The target is a bacterial protein with a (2Fe-2S) ferredoxin domain. The site is mostly loops, rich in proline and carrying two arginines, together with a tryptophan on a strand and a short helical stretch near the C-terminus.

The target sequence is: MPKPKYHVIVCTTTRPPGNPRGSCGEKGSKELVPAFFAEMEKRELFGQILVTESSCLGPCPIGATVVVYPDGTWYKGVKPADVAEIMEEHISNGRPVKRLAIPEEMWG

The binder is an antibody Fv, which starts as: VH: QVQLVQSGAEVKKPGSSVKVSCKASGYTSDFYAFHWVRQAPGQGLEWIGVIYPVTDKTAYNQKFKGRATITADKSTSTAYMELSSLRSEDTAVYYCARTDFFYEDGYDYMDVWGQGTLVTVSS VL: QIQLTQSPSSLSASVGDRVTITCSASSSVSNVYWYQQKPGKAPKAWIYKTSNLESGVPSRFSGSGSGTDYTLTISSLQPEDFATYYCQQTDYSPDTFGGGTKVEIK

Here is the predicted structure of the unmutated complex.
Amino acid sequence: MPKPKYHVIVCTTTRPPGNPRGSCGEKGSKELVPAFFAEMEKRELFGQILVTESSCLGPCPIGATVVVYPDGTWYKGVKPADVAEIMEEHISNGRPVKRLAIPEEMWG
Amino acid sequence: QVQLVQSGAEVKKPGSSVKVSCKASGYTSDFYAFHWVRQAPGQGLEWIGVIYPVTDKTAYNQKFKGRATITADKSTSTAYMELSSLRSEDTAVYYCARTDFFYEDGYDYMDVWGQGTLVTVSS
Amino acid sequence: QIQLTQSPSSLSASVGDRVTITCSASSSVSNVYWYQQKPGKAPKAWIYKTSNLESGVPSRFSGSGSGTDYTLTISSLQPEDFATYYCQQTDYSPDTFGGGTKVEIK
């Protein structure tokens, strides 16, 4: 079985309502996984892409957080409506979606 | 190393306002939050609120709603806390503290604290 | 709002003693966080996520607990451990602290 071409990691951490830090789950990240699977089916990409749910990846305050390897692209504020664009631009065509990417200047 | 340096001590009359500043240095990432916590003489710690400068999102302890305003200037890595309608009960040391929210869940604590700003409210 | 009750409010103990401080929450929380504060100084982060020691904290300190009942233990008290210890929860707004436990050396 060949290695997946892309590994998509979706933070689905959910914290109690009103937590000052917030959570990706509170921002709707659990709906992202079915959205990725629907796009994978539509595009016949099963067997090429692995989608994994994860605990907190760190930037929950600017979540929902999605990370795509091997590129190491970290996406912020991801909503289900964004999944088709990520699949088309990044996954199918190798062009990370810049409007969603955590800008390099935010990294230390 | 990350350091938080607060503005100097203040003496205020009842009914006035105070604005305390907290400047972060030695940190270039945007993955932080500023908390404000106060401690009355001989008393424990009381959370006032938090700001996430990257989004300007705030949350406040309901006890201070309408009196406390927390703001930040991301370009200078500085947070501010303004407390209005001061009473003698507001005499306390006011601390800023930061959370580095990038590192995994459970990092919801204040890992770096400012030196504190004494605010004295007396007539 | 979650109330955290620390016990005892103060204690005196001898160097070498085992000291246990409790933090009881009014409702279940996922974790507590501990801070050490010496007189005239700002609090220091001490134990995070219930049981993890902050960098530089001596191994004689430990934390444990779950649900509503949490503890901080000092296995062999040293003179430099004289301080007030505060627990904190961050699961529910507002963030709340325990009332503190002052540890004094006999």

Residues are numbered sequentially along each chain. Every structure and outcome here comes from prediction, with nothing measured. Each variant is compared with the parent, meaning the best design so far.

How does the heavy-chain V54A variant bind compared with the parent? It is predicted to bind more weakly. Val54, in CDR-H2, rests against the target's Ile62 and Met106, while the variant has no reliable placement on the target. Alanine is probably too short to reach this hydrophobic pair.

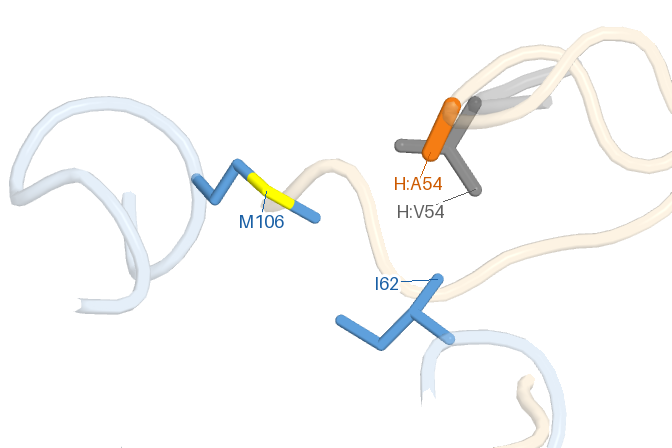
Heavy-chain V54A, with the old side chain in gray, the new one in orange, and target Ile62 and Met106 in blue. In every panel, a dashed line is a polar contact in that particular model; the text counts only contacts that most of the models share.

Where does light-chain S93G rank? Above the parent in predicted binding, so it is carried forward. Ser93, in CDR-L3, only grazes target Gly18 and Pro20, whereas glycine makes a backbone-to-backbone hydrogen bond with that Gly18. Its flexibility may let the two loops meet.

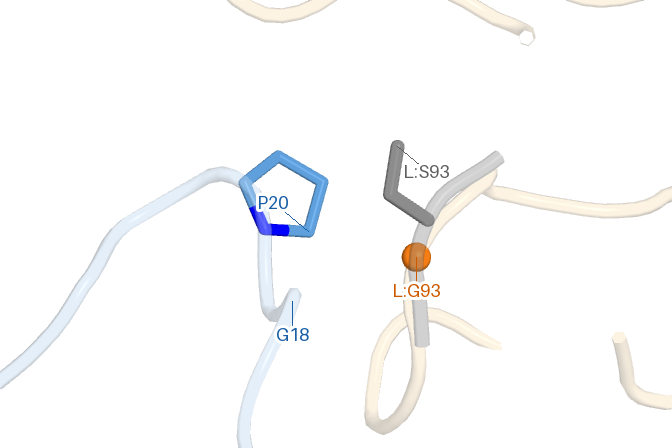
Light-chain S93G beside target Gly18 and Pro20.

What is the verdict on heavy-chain D30K? Unfavorable: computed binding goes down. Asp30, in CDR-H1, lies against target Met106, and their backbones share a hydrogen bond. With lysine, the binding geometry is uncertain. Aspartate may help shape the loop for that bond.

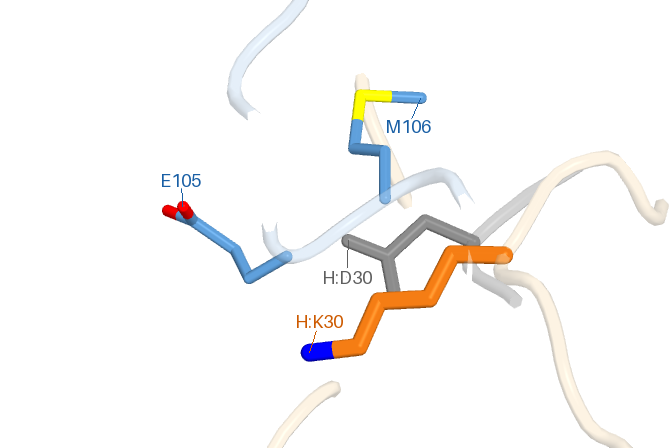
Heavy-chain D30K near target Glu105 and Met106.

Is heavy-chain G106W worse than the parent? Yes, it is predicted to be worse. Gly106, in CDR-H3, has no consistent target contact in the parent, and the variant cannot be placed with confidence. Contacts don't explain the loss, though the loop may need glycine's small size or flexibility.

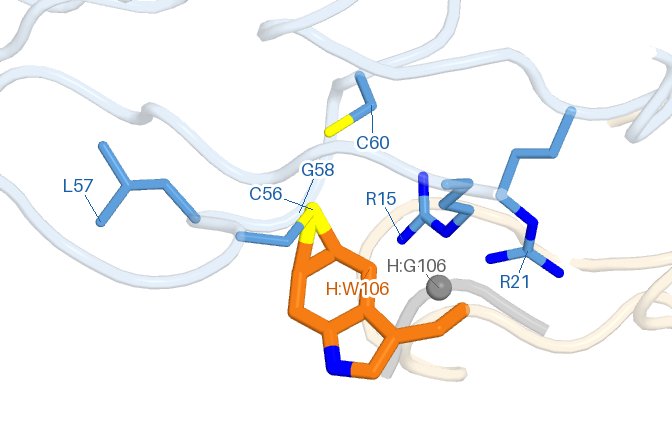
Heavy-chain G106W with target Arg15, Arg21, Cys56 and neighbors.

How does heavy-chain F31A bind relative to the parent? Far more weakly, by prediction. Phe31, in CDR-H1, nestles against target Ile102, Met106 and Trp107. Alanine leaves no dependable model of the complex, presumably because a methyl group cannot cover the nonpolar surface that the ring does.

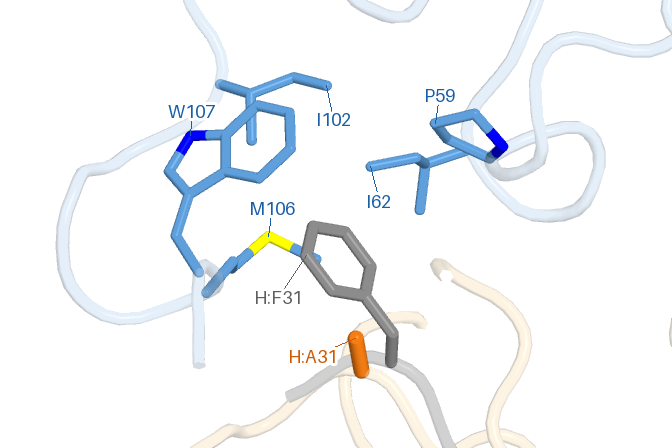
Heavy-chain F31A among target Pro59, Ile62, Ile102, Met106 and Trp107.

How should heavy-chain F101Q be ranked? Far below the parent in modelled binding. Phe101, in CDR-H3, contacts target Pro59 and Pro61 and makes a backbone hydrogen bond to target Arg21. The variant has no convincing fit. Glutamine could offer the same backbone, so the likely loss is the aromatic face, a good partner for proline rings.

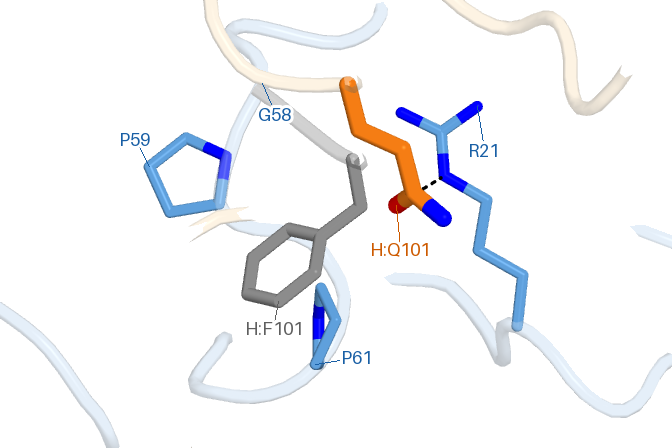
Heavy-chain F101Q with target Arg21, Gly58, Pro59 and Pro61.

What verdict does heavy-chain Y52R get? Strongly unfavorable, with a large fall in predicted binding. Tyr52, in CDR-H2, leans on target Pro20 and Pro61, and the arginine variant's position is unresolved. A charged side chain seems a poor replacement for a ring against these prolines.

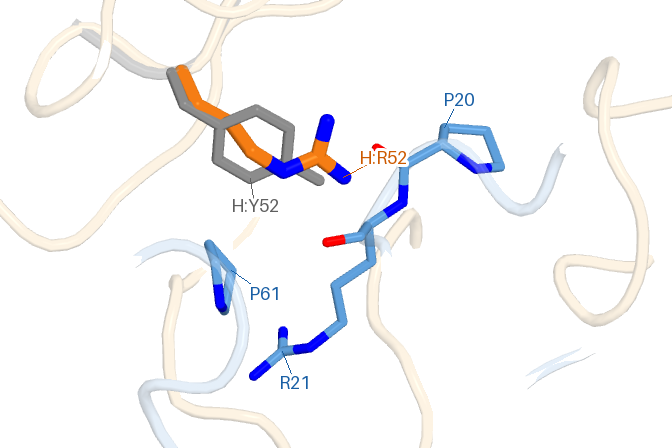
Heavy-chain Y52R laid onto the parent's pose, with target Pro20, Arg21 and Pro61.

Does heavy-chain D30G bind worse than the parent? Yes, according to the prediction. Aspartate's packing and backbone bond with target Met106 give way to an uncertain complex. Since lysine and glycine both fall short, the aspartate side chain appears to matter, even though the hydrogen bond uses only backbone.

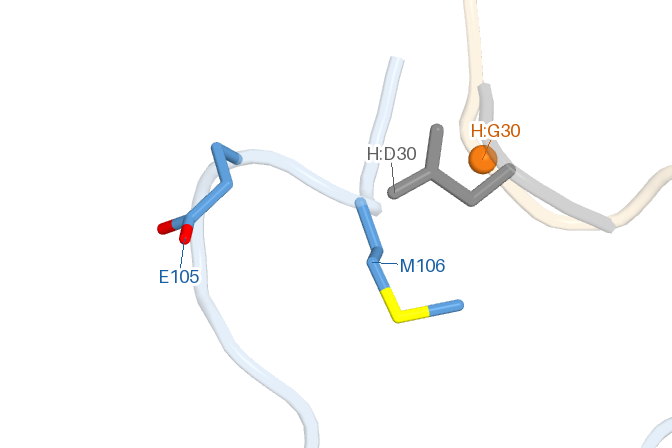
Heavy-chain D30G near target Glu105 and Met106.

How does heavy-chain G106R compare with the parent? It is expected to bind less tightly. Glycine has no steady contact to lose, yet arginine yields no trustworthy arrangement. Two chemically different large residues now fare poorly, suggesting a limit on space or backbone shape.

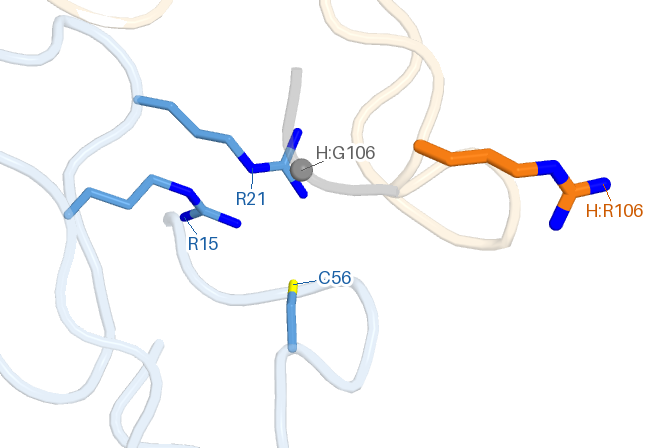
Heavy-chain G106R laid onto the parent's pose, with target Arg15, Arg21 and Cys56.

Where does light-chain D91Y stand? Above the parent in computed binding, so it joins S93G in the new parent. This CDR-L3 position keeps its backbone hydrogen bond to target Asn19, and the new ring settles against target Pro16. The bond between light-chain Gly93 and target Gly18 disappears, but the added packing apparently outweighs it.

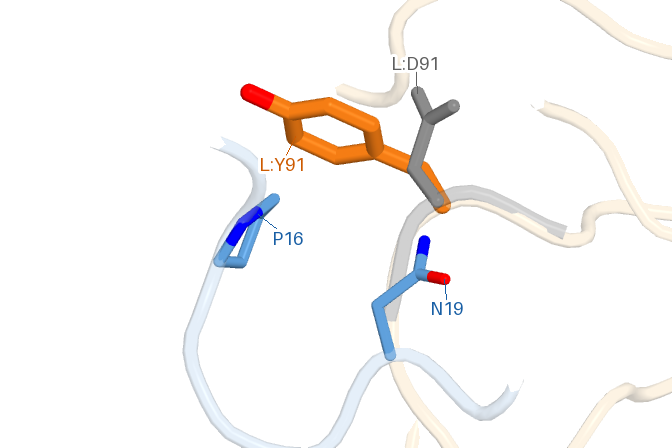
Light-chain D91Y beside target Pro16 and Asn19.

What is the call on heavy-chain V54F? Unfavorable: predicted binding drops. Phenylalanine touches target Ile62 and Met106 just as valine does, so the contacts alone give no reason. With alanine also worse, valine's intermediate size probably fits best.

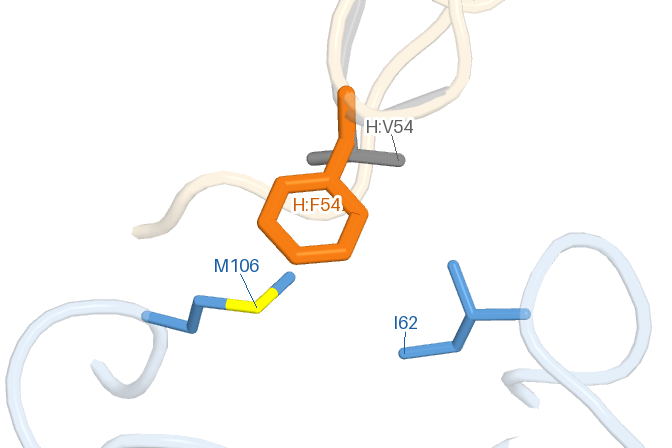
Heavy-chain V54F with target Ile62 and Met106.

Is heavy-chain K57Y a worse binder than the parent? Yes, it is predicted to be far worse. Lys57, in CDR-H2, merely brushes target Glu26, and the tyrosine variant has no reliable placement. So faint a contact does not account for so large a drop.

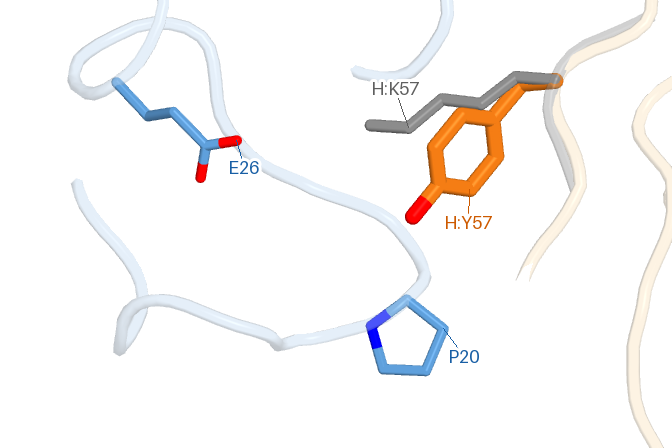
Heavy-chain K57Y laid onto the parent's pose, with target Pro20 and Glu26.

How does heavy-chain K57N bind by comparison? It is predicted to bind about as well as the parent, which stays unchanged. Asparagine gives up the glancing contact with target Glu26 and makes no lasting replacement. Lysine's charge therefore looks dispensable, and tyrosine's problem may be its bulky ring.

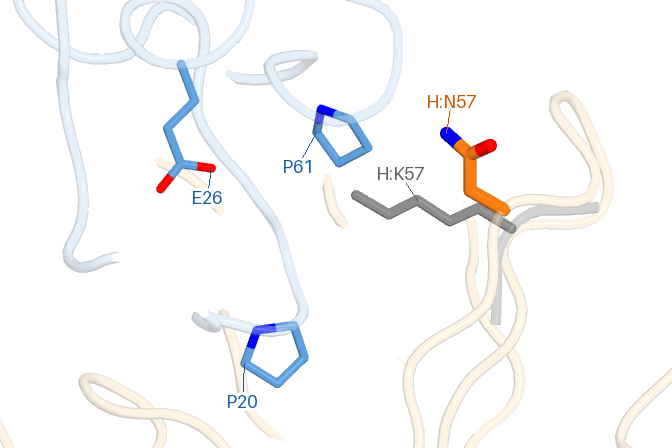
Heavy-chain K57N with target Pro20, Glu26 and Pro61.

How does heavy-chain Y107F rank? Level with the parent in predicted binding, so tyrosine stays. Either ring at this CDR-H3 position only skims target Arg21, which suggests that the hydroxyl adds little in this parent.

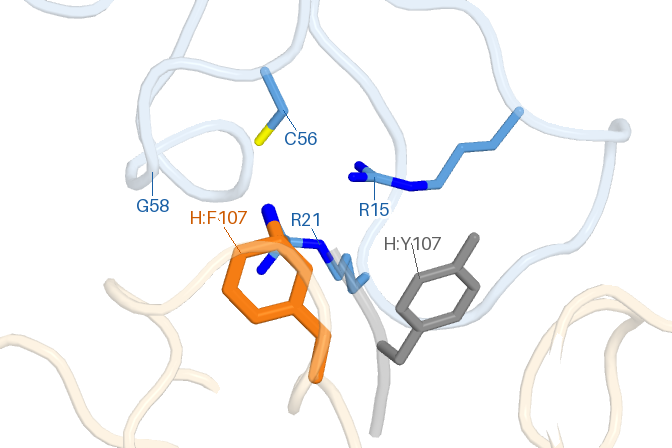
Heavy-chain Y107F near target Arg15, Arg21, Cys56 and Gly58.

What is the verdict on heavy-chain Y52D? Unfavorable: modelled binding declines. In the current parent, Tyr52 sits against target Arg21 and Pro61, while aspartate hardly reaches Pro61. Heavy-chain Val50 gains contact with target Pro20, but heavy-chain Phe101 loses target Pro59. Neither charge tried at position 52 seems able to replace the ring's packing.

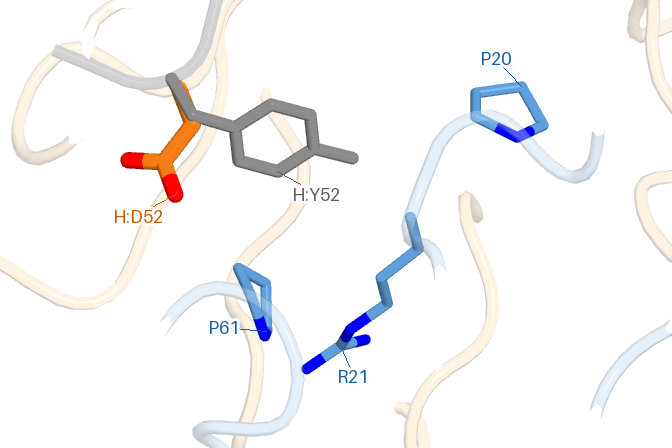
Heavy-chain Y52D with target Pro20, Arg21 and Pro61.

Is light-chain D95Y worse than the parent? No, it is predicted to bind far better, and it becomes the parent. Asp95, in CDR-L3, scarcely meets target Pro20, whereas tyrosine presses against it. In the heavy chain, Tyr52 gains a hydrogen bond to the backbone of target Arg21, Asp108 gains a salt bridge with that arginine, and Tyr107 now contacts target Arg15. Covering the proline may steady this whole target loop against both chains.

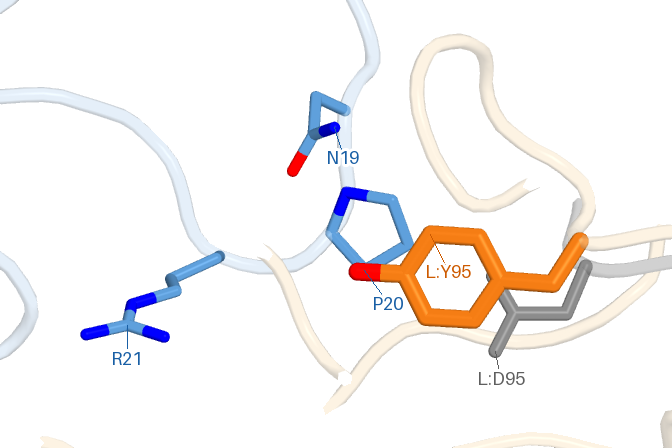
Light-chain D95Y beside target Asn19, Pro20 and Arg21.

How does heavy-chain S29Q compare? Its computed binding is about the same, and serine is kept. Ser29, in CDR-H1, rests on target Trp107, while glutamine lightly touches target Met106, Trp107 and Gly108. Swapping a close contact for looser ones appears to be an even trade.

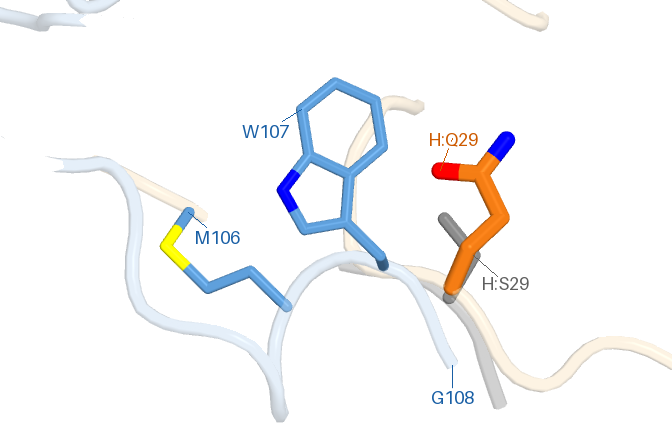
Heavy-chain S29Q with target Met106, Trp107 and Gly108.

Where does light-chain Y95N rank? Below the parent in predicted binding, so tyrosine remains. Asparagine only grazes target Pro20, where the ring lies snugly. Heavy-chain Tyr52 also loses its packing with that proline and its bond to the backbone of target Arg21, and heavy-chain Tyr107 loses target Arg15. Tyrosine's benefit thus seems to go beyond removing aspartate's charge.

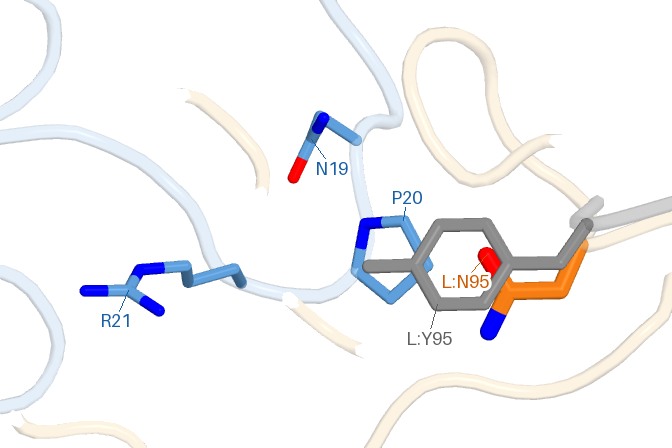
Light-chain Y95N beside target Asn19, Pro20 and Arg21.

The best design overall carries three light-chain substitutions, S93G, D91Y and D95Y. It is predicted to bind far better than the starting design, with moderate confidence in the modelled interface.

Its sequence is: VH: QVQLVQSGAEVKKPGSSVKVSCKASGYTSDFYAFHWVRQAPGQGLEWIGVIYPVTDKTAYNQKFKGRATITADKSTSTAYMELSSLRSEDTAVYYCARTDFFYEDGYDYMDVWGQGTLVTVSS VL: QIQLTQSPSSLSASVGDRVTITCSASSSVSNVYWYQQKPGKAPKAWIYKTSNLESGVPSRFSGSGSGTDYTLTISSLQPEDFATYYCQQTYYGPYTFGGGTKVEIK

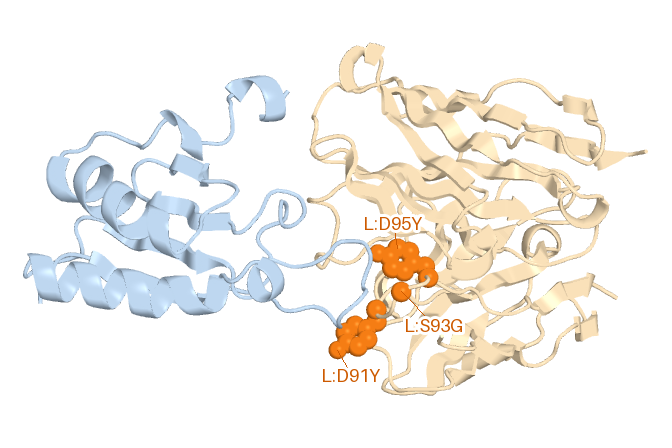
The final complex, with the target in pale blue, the binder in pale orange and the side chains that differ from the start as orange spheres.

Above all, the predictions favor aromatic rings against this target's prolines and nonpolar patches. Light-chain Tyr91 and Tyr95 cover target Pro16 and Pro20, heavy-chain Tyr52 and Phe101 meet target Pro61, and heavy-chain Phe31 lies against target Pro59, Met106 and Trp107. Heavy-chain Phe102 and light-chain Tyr92 add more aromatic packing, and heavy-chain Asp108 pairs with target Arg21, though no variant tests these three.

Around those rings, the predictions favor a medium-sized hydrophobic residue at heavy-chain 54, aspartate at heavy-chain 30, and glycine at light-chain 93 and heavy-chain 106. That last glycine makes backbone hydrogen bonds to target Arg15 and Arg21 in the final model. The heavy chain tolerates Gln29, Asn57 and Phe107 in the parents where they are tried. The changes to avoid are replacing the central rings with small, polar or charged side chains, and adding bulk at heavy-chain 54 or 106 or a tyrosine ring at heavy-chain 57.